Mutations in a minibinder directed at a DUF1631 family protein

A surface that mixes nonpolar and charged side chains poses a double problem: a binder must shield the greasy parts from water without stranding the charges nearby. The surface here belongs to a largely helical DUF1631 family protein from Pseudomonadota, and the binder has 79 residues. All structures and binding effects below, however plausible, are computed and have not been measured.

Target sequence: MFARKTAAGHAELGERTLKLDLFTRRLLILIDGDRNRDQLQAFLGSHDIGPMLEQLVEHGLIEGDVSGGSGTAPVNGAAATPHSSSDSTGGALPARSAKELEMGRNFIINTLSTFTGPYAHADLMSEALKAPDQASLRELIPRWREALTVATKGKRLEELEQQLLKVI

Starting binder sequence: SRMKERMLEFQEEFFYLLSVSPANAKRYFDENFEKAFPGVKNRRELRYYKRKFRRILRNRNLREEILFYVEFRDWIRRQ

Modelled complex:
């Protein structure tokens, strides 16, 4: 069972009696039974949610699995990982139109926004918006993949990456 | 610095509220913007950012919000 708010957790969002830190309060809002720890960490960026989760549990505001919500770290990745490795570009890149590159920028922005929230990876999104050409956009792929890996399953990530590579 | 911390807190709360309740984001801005930036001496810059916040509240645009978020954060860090 993924972590979810208790009745006290819901009440605290309205009453603010515990005077939670801003980021701890944001974490509480995001905890709804549908997100594992890695997904929650992705929304809060570089802020370590471990202590925040402990505080929320201590006050009785959340329940469920807060300590082991990561995906399967020892996936059978040995067999499945190689094809997602750094197809980093090397030689000749496919020719892309300005329209295709704009579709690629939109795809990067929308996937990051949907899976990690609109501001958790604002730097990467800004870089995508400002990237002047295909090469600059393709340089962002490793960081884009890493950001999404925390928030989505491997199969879906592979599908998303295939879709992105169709336009950049 | 405590002033920069207050500015960053304003940014995080505003953009959080913007993502979940634009009406509350507007209320928070109206109540807290002037309080968050009492040490900013450049009135032209402050007016510029005030207009950008109001534009975002009137006309939601994710691209503009992302670019403004980064721009405003960098401006805070330079204060």
């Amino acid at each position: 069972m993924f972590a979810r708010k208790t009745a006290a957790g819901h009440a605290e969002l309205g009453e603010r009696t515990l005077k939670l830190d801003l980021f701890t309060r944001r974490l509480l809002i995001l905890i709804d039974g549908d997100r594992n720890r890695d997904q929650l960490q992705a929304f809060l960026g570089s802020h370590d949610i471990g202590p925040m989760l402990e505080q929320l549990v201590e006050h009785g505001l959340i329940e469920g699995d807060v300590s082991g919500g990561s995906g399967t770290a020892p996936v059978n990745g040995a067999a499945a990982t190689p094809h997602s490795s750094s197809d980093s570009t090397g030689g000749a890149l496919p020719a892309r139109s300005a329209k295709e590159l704009e579709m690629g920028r939109n795809f990067i922005i929308n996937t990051l926004s949907t899976f990690t929230g609109p501001y958790a990876h604002a730097d990467l999104m800004s870089e995508a918006l400002k990237a002047p050409d295909q090469a600059s956009l393709r340089e962002l792929i490793p960081r884009w993949r890493e950001a999404l890996t925390v928030a989505t399953k491997g199969k879906r990530l592979e599908e998303l990456e295939q879709q992105l590579l169709k336009v950049i | 610095s405590r002033m920069k911390e207050r500015m960053l807190e304003f940014q995080e709360e505003f953009f959080y509220l913007l993502s979940v309740s634009p009406a509350n984001a507007k209320r928070y801005f109206d109540e807290n913007f002037e309080k968050a930036f009492p040490g900013v001496k450049n009135r032209r810059e402050l007016r510029y950012y005030k207009r950008k916040f109001r534009r975002i509240l009137r006309n939601r645009n994710l691209r503009e919000e992302i670019l403004f978020y980064v721009e405003f954060r960098d401006w805070i860090r330079r204060q």

The starting binder meets the target mainly through its fourth helix, with Phe15 of its first helix leaning on target Tyr119. Mutated residues always belong to the binder. Each design is compared with the working design, the best so far, which is initially the starting sequence.

Against the target, p.Glu65Lys makes for essentially unchanged predicted binding. Glu65, in helix 4, rests against target Tyr119 and hydrogen-bonds to it. Lysine keeps the nonpolar contact but loses the bond, and the binder shifts. Neither that bond nor the negative charge appears essential, and the mutation is not retained.

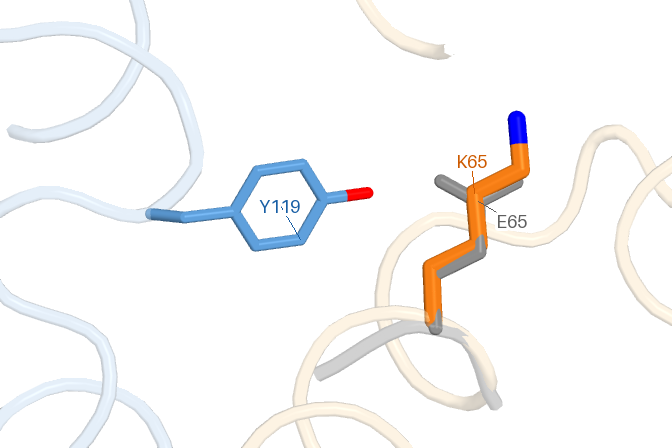
p.Glu65Lys beside target Tyr119, with the old binder laid onto the new pose; in close-ups the old side chain is gray, the new one orange and target residues blue. Here and below, any dashes link polar atoms that lie close in one sampled model; a bond that most other predictions lack is treated as absent in the text.

The p.Ile66Leu variant is modelled as a far worse binder than the working design. Ile66, in helix 4, nestles among target Ala122, Met125, Ser126 and Leu129, whereas the leucine variant cannot be placed reliably. Leucine is equally large and similarly hydrophobic but branches farther from the backbone, so shape probably matters here.

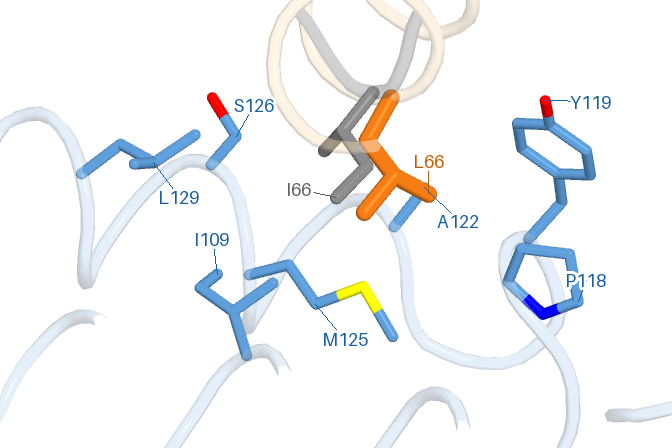
p.Ile66Leu laid onto the earlier pose, near target Ile109, Ala122, Met125, Ser126 and Leu129.

Given p.Tyr69Asp, binding is expected to fall far short of the working design. The Tyr69 ring in helix 4 covers target Tyr119 and Ala122. With aspartate, no dependable arrangement emerges, plausibly because a short, charged group cannot replace a broad aromatic cover.

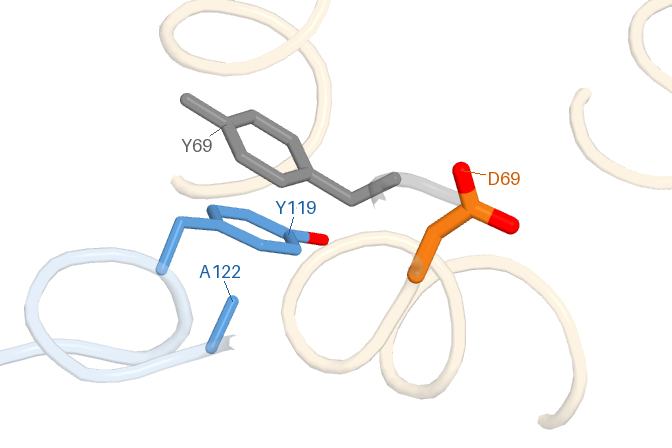
p.Tyr69Asp laid onto the earlier pose, with target Tyr119 and Ala122.

Under p.Arg73Thr, predicted affinity moves downward. Arg73, farther along helix 4, forms a salt bridge with target Asp123. The threonine variant's placement is uncertain, but a short, neutral side chain cannot reproduce that ion pair, which likely explains the loss.

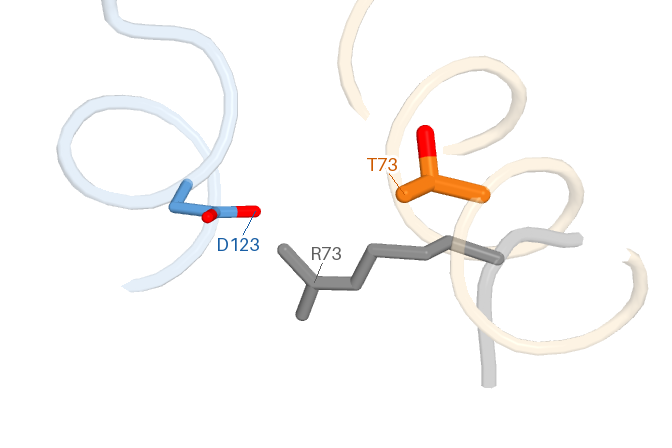
p.Arg73Thr and target Asp123.

For p.Arg63Phe, the computed consequence for complex formation is a loss. Arg63, in helix 4, pairs with target Glu102, hydrogen-bonds to Asn106 and lies along Leu129. Phenylalanine offers nonpolar surface but nothing for the two polar partners, and the model settles on no trustworthy complex.

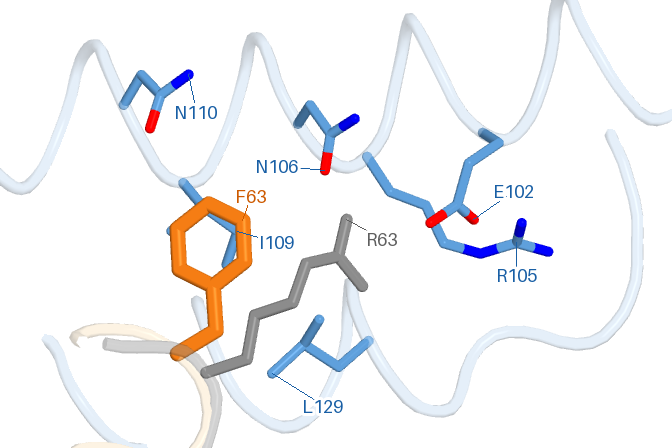
p.Arg63Phe laid onto the earlier pose, near target Glu102, Asn106 and Leu129.

What p.Arg63Tyr does to predicted binding is reduce it, again leaving the binder's position unresolved. Tyrosine can form hydrogen bonds, but its hydroxyl sits on a rigid ring and presumably cannot serve target Glu102 and Asn106 as the flexible arginine does.

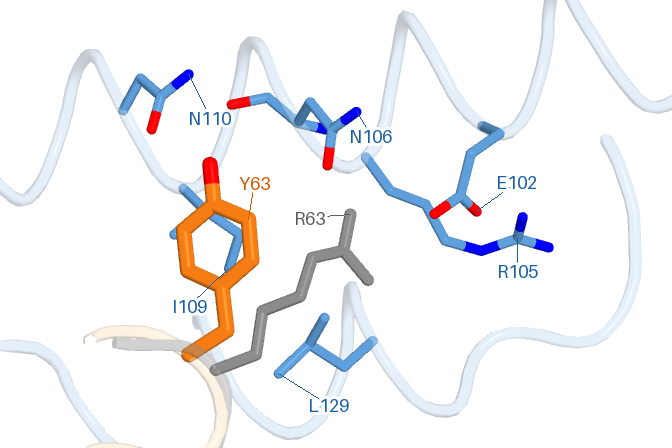
p.Arg63Tyr laid onto the earlier pose, near target Glu102, Asn106 and Leu129.

In the model, p.Ser19Val makes for a worse binder. Ser19, in helix 1, only grazes target Pro118, and the valine variant has no well-defined binding mode. Its branched side chain might crowd this loop or suit the binder's helix poorly, but so faint a contact does not establish a cause.

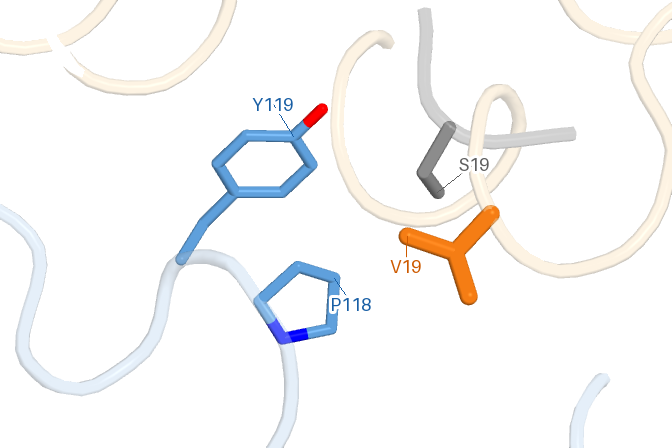
p.Ser19Val beside target Pro118 and Tyr119.

The p.Ile66Met variant is predicted to bind far worse than the working design. The snug contacts of isoleucine with target Ala122, Met125, Ser126 and Leu129 give way to an uncertain complex. Methionine is long and unbranched, so together with leucine it suggests that this hollow favors branching close to the backbone. The starting sequence remains the working design.

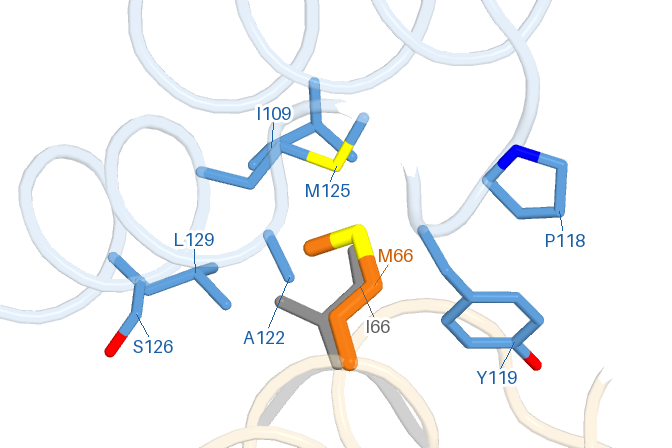
p.Ile66Met laid onto the earlier pose, near target Ile109, Ala122, Met125, Ser126 and Leu129.

Given p.Tyr16Trp, the variant is expected to surpass the working design in binding. Tyr16, in helix 1, has no persistent target contact, whereas tryptophan lies against target Arg26 and Leu30. The binder shifts, bringing its Glu9 into a salt bridge with target Arg16 and its Glu13 against target Arg25. The broad indole ring suits both leucine and the hydrocarbon stem of arginine, and probably secures helix 1 as a second anchor. This variant becomes the working design.

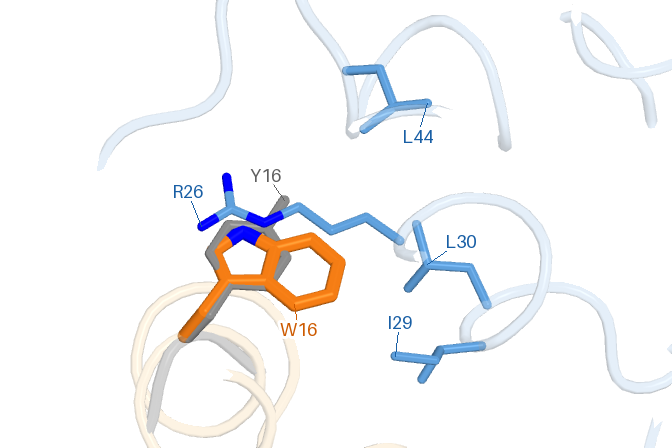
p.Tyr16Trp with the old binder laid onto the new pose, near target Arg26, Ile29, Leu30 and Leu44.

Under p.Gln11Glu, computed affinity declines. Neither glutamine nor glutamate at this helix 1 position makes lasting contact with the target, so the contacts leave the result unexplained.

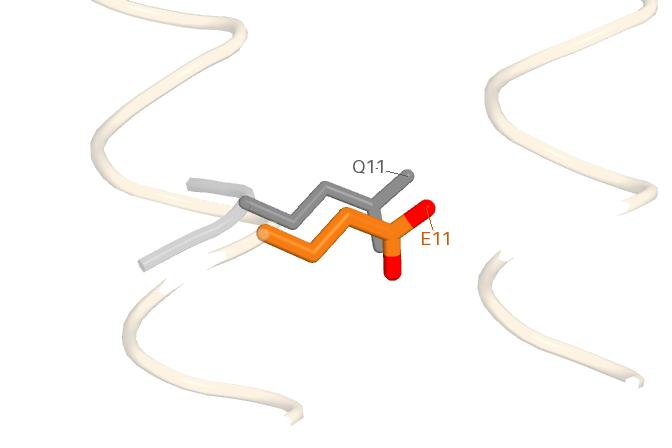
p.Gln11Glu, with no target residue close enough to be drawn.

For p.Glu13Lys, the predicted effect on complex formation is a loss. Glu13, in helix 1, forms salt bridges with target Arg16 and Arg25 and touches Ile29, while lysine holds no stable contact. The binder moves, separating its Glu9 from target Arg16 and its Trp16 from target Arg26. A positive charge facing these arginines probably repels the helix, so the damage spreads beyond the mutated position.

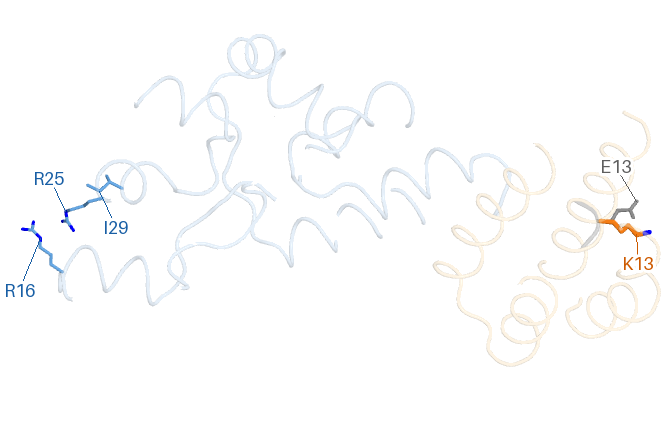
p.Glu13Lys with target Arg16, Arg25 and Ile29.

What p.Val20Ile does to modelled binding is essentially nothing. Both valine and isoleucine at this helix 1 position touch target Phe43. The extra carbon seems to be tolerated without benefit, and the working design keeps valine.

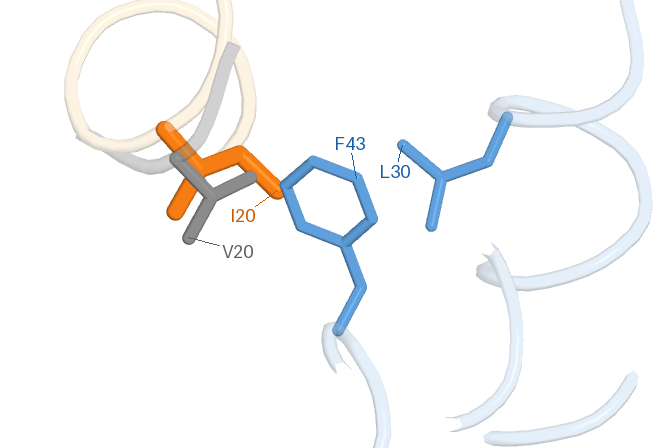
p.Val20Ile with target Leu30 and Phe43.

Against the target, p.Trp16Phe makes for weaker predicted binding. Phenylalanine keeps tryptophan's contacts with target Arg26 and Leu30 and adds Ile29. Binder Glu13 gains a salt bridge with target Arg26, but binder Glu9 and Glu13 both lose theirs with target Arg16. Since tyrosine also trails tryptophan, the larger ring system may seat helix 1 better than a single ring can. Trp16 stays.

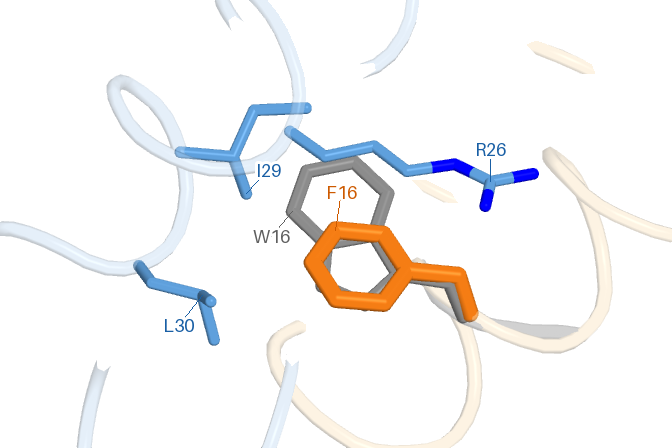
p.Trp16Phe with the old binder laid onto the new pose, near target Arg26, Ile29 and Leu30.

The p.Leu62Arg variant is computed to be a better binder than the working design. Leu62, in helix 4, touches target Ile109. Arginine instead lies against target Pro118 and hydrogen-bonds to its backbone, as well as to Ser113 and Tyr119. Elsewhere, binder Glu13 loses its salt bridge with target Arg16 and its close contact with Arg25, and binder Ser21 loses a hydrogen bond to target Arg35. Arginine's reach and hydrogen-bond donors apparently suit this loop well enough to outweigh those losses. The mutation joins p.Tyr16Trp in the working design.

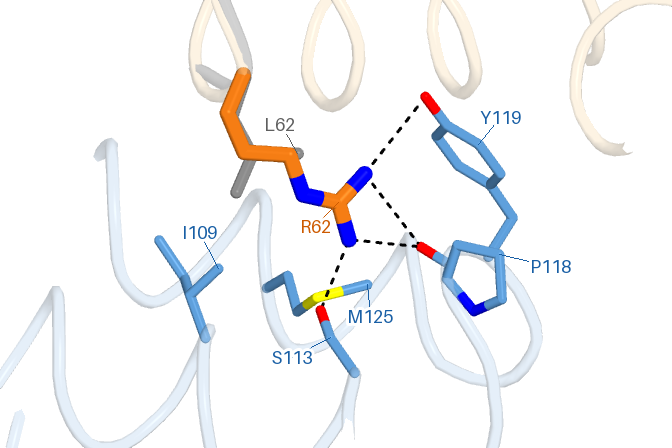
p.Leu62Arg with the old binder laid onto the new pose, near target Ile109, Ser113, Pro118 and Tyr119.

Given p.Arg63Gln, the variant is expected roughly to equal the working design in binding. Glutamine replaces the salt bridge to target Glu102 with a hydrogen bond and preserves the contacts with Asn106 and Leu129. Set beside the two aromatic variants, this suggests that position 63 needs a flexible hydrogen-bonding side chain more than a positive charge. Arg63 is kept.

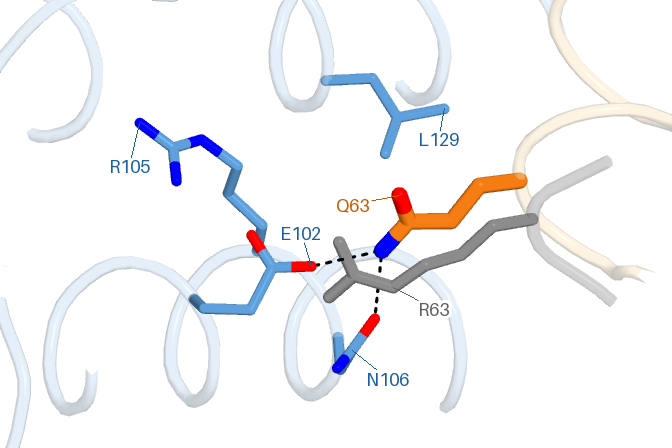
p.Arg63Gln with target Glu102, Arg105, Asn106 and Leu129.

The best design overall is p.Tyr16Trp + p.Leu62Arg. It is predicted to bind far better than the starting binder, and its interface is modelled with confidence.

Final binder sequence: SRMKERMLEFQEEFFWLLSVSPANAKRYFDENFEKAFPGVKNRRELRYYKRKFRRILRNRNRREEILFYVEFRDWIRRQ

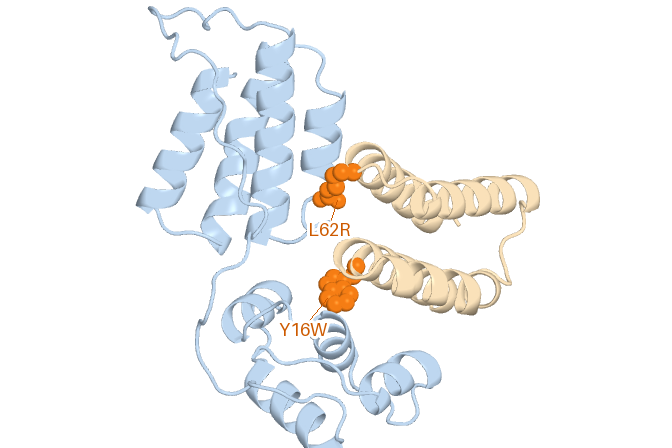
The whole final complex, with the target pale blue, the binder pale orange and the side chains of p.Tyr16Trp + p.Leu62Arg as orange spheres.

The predictions favor a binder that grips this target with two helices. On helix 4, they favor isoleucine at 66, finally lodged among target Ile109, Met125, Ser126 and Leu129, and tyrosine at 69 over target Tyr119 and Ala122. Binder Leu67 and Val70 extend this nonpolar face, although neither is varied here. Around it, long polar side chains are preferred: arginine at 62 for target Ser113 and the Pro118–Tyr119 loop, arginine or glutamine at 63 for target Glu102 and Asn106, and arginine at 73 for target Asp123. Position 65 accepts glutamate or lysine.

On helix 1, the predictions favor tryptophan at 16 against target Arg26 and Leu30, valine or isoleucine at 20 against target Phe43, and an acidic residue facing the target's arginines at 13. In the final model, binder Glu12 and Glu13 both pair with target Arg26. They disfavor reshaping Ile66 above all, along with aspartate at 69, and to a lesser degree aromatic rings at 63, threonine at 73, lysine at 13 and smaller rings at 16. Valine at 19 and glutamate at 11 are also disfavored, for reasons that remain unclear.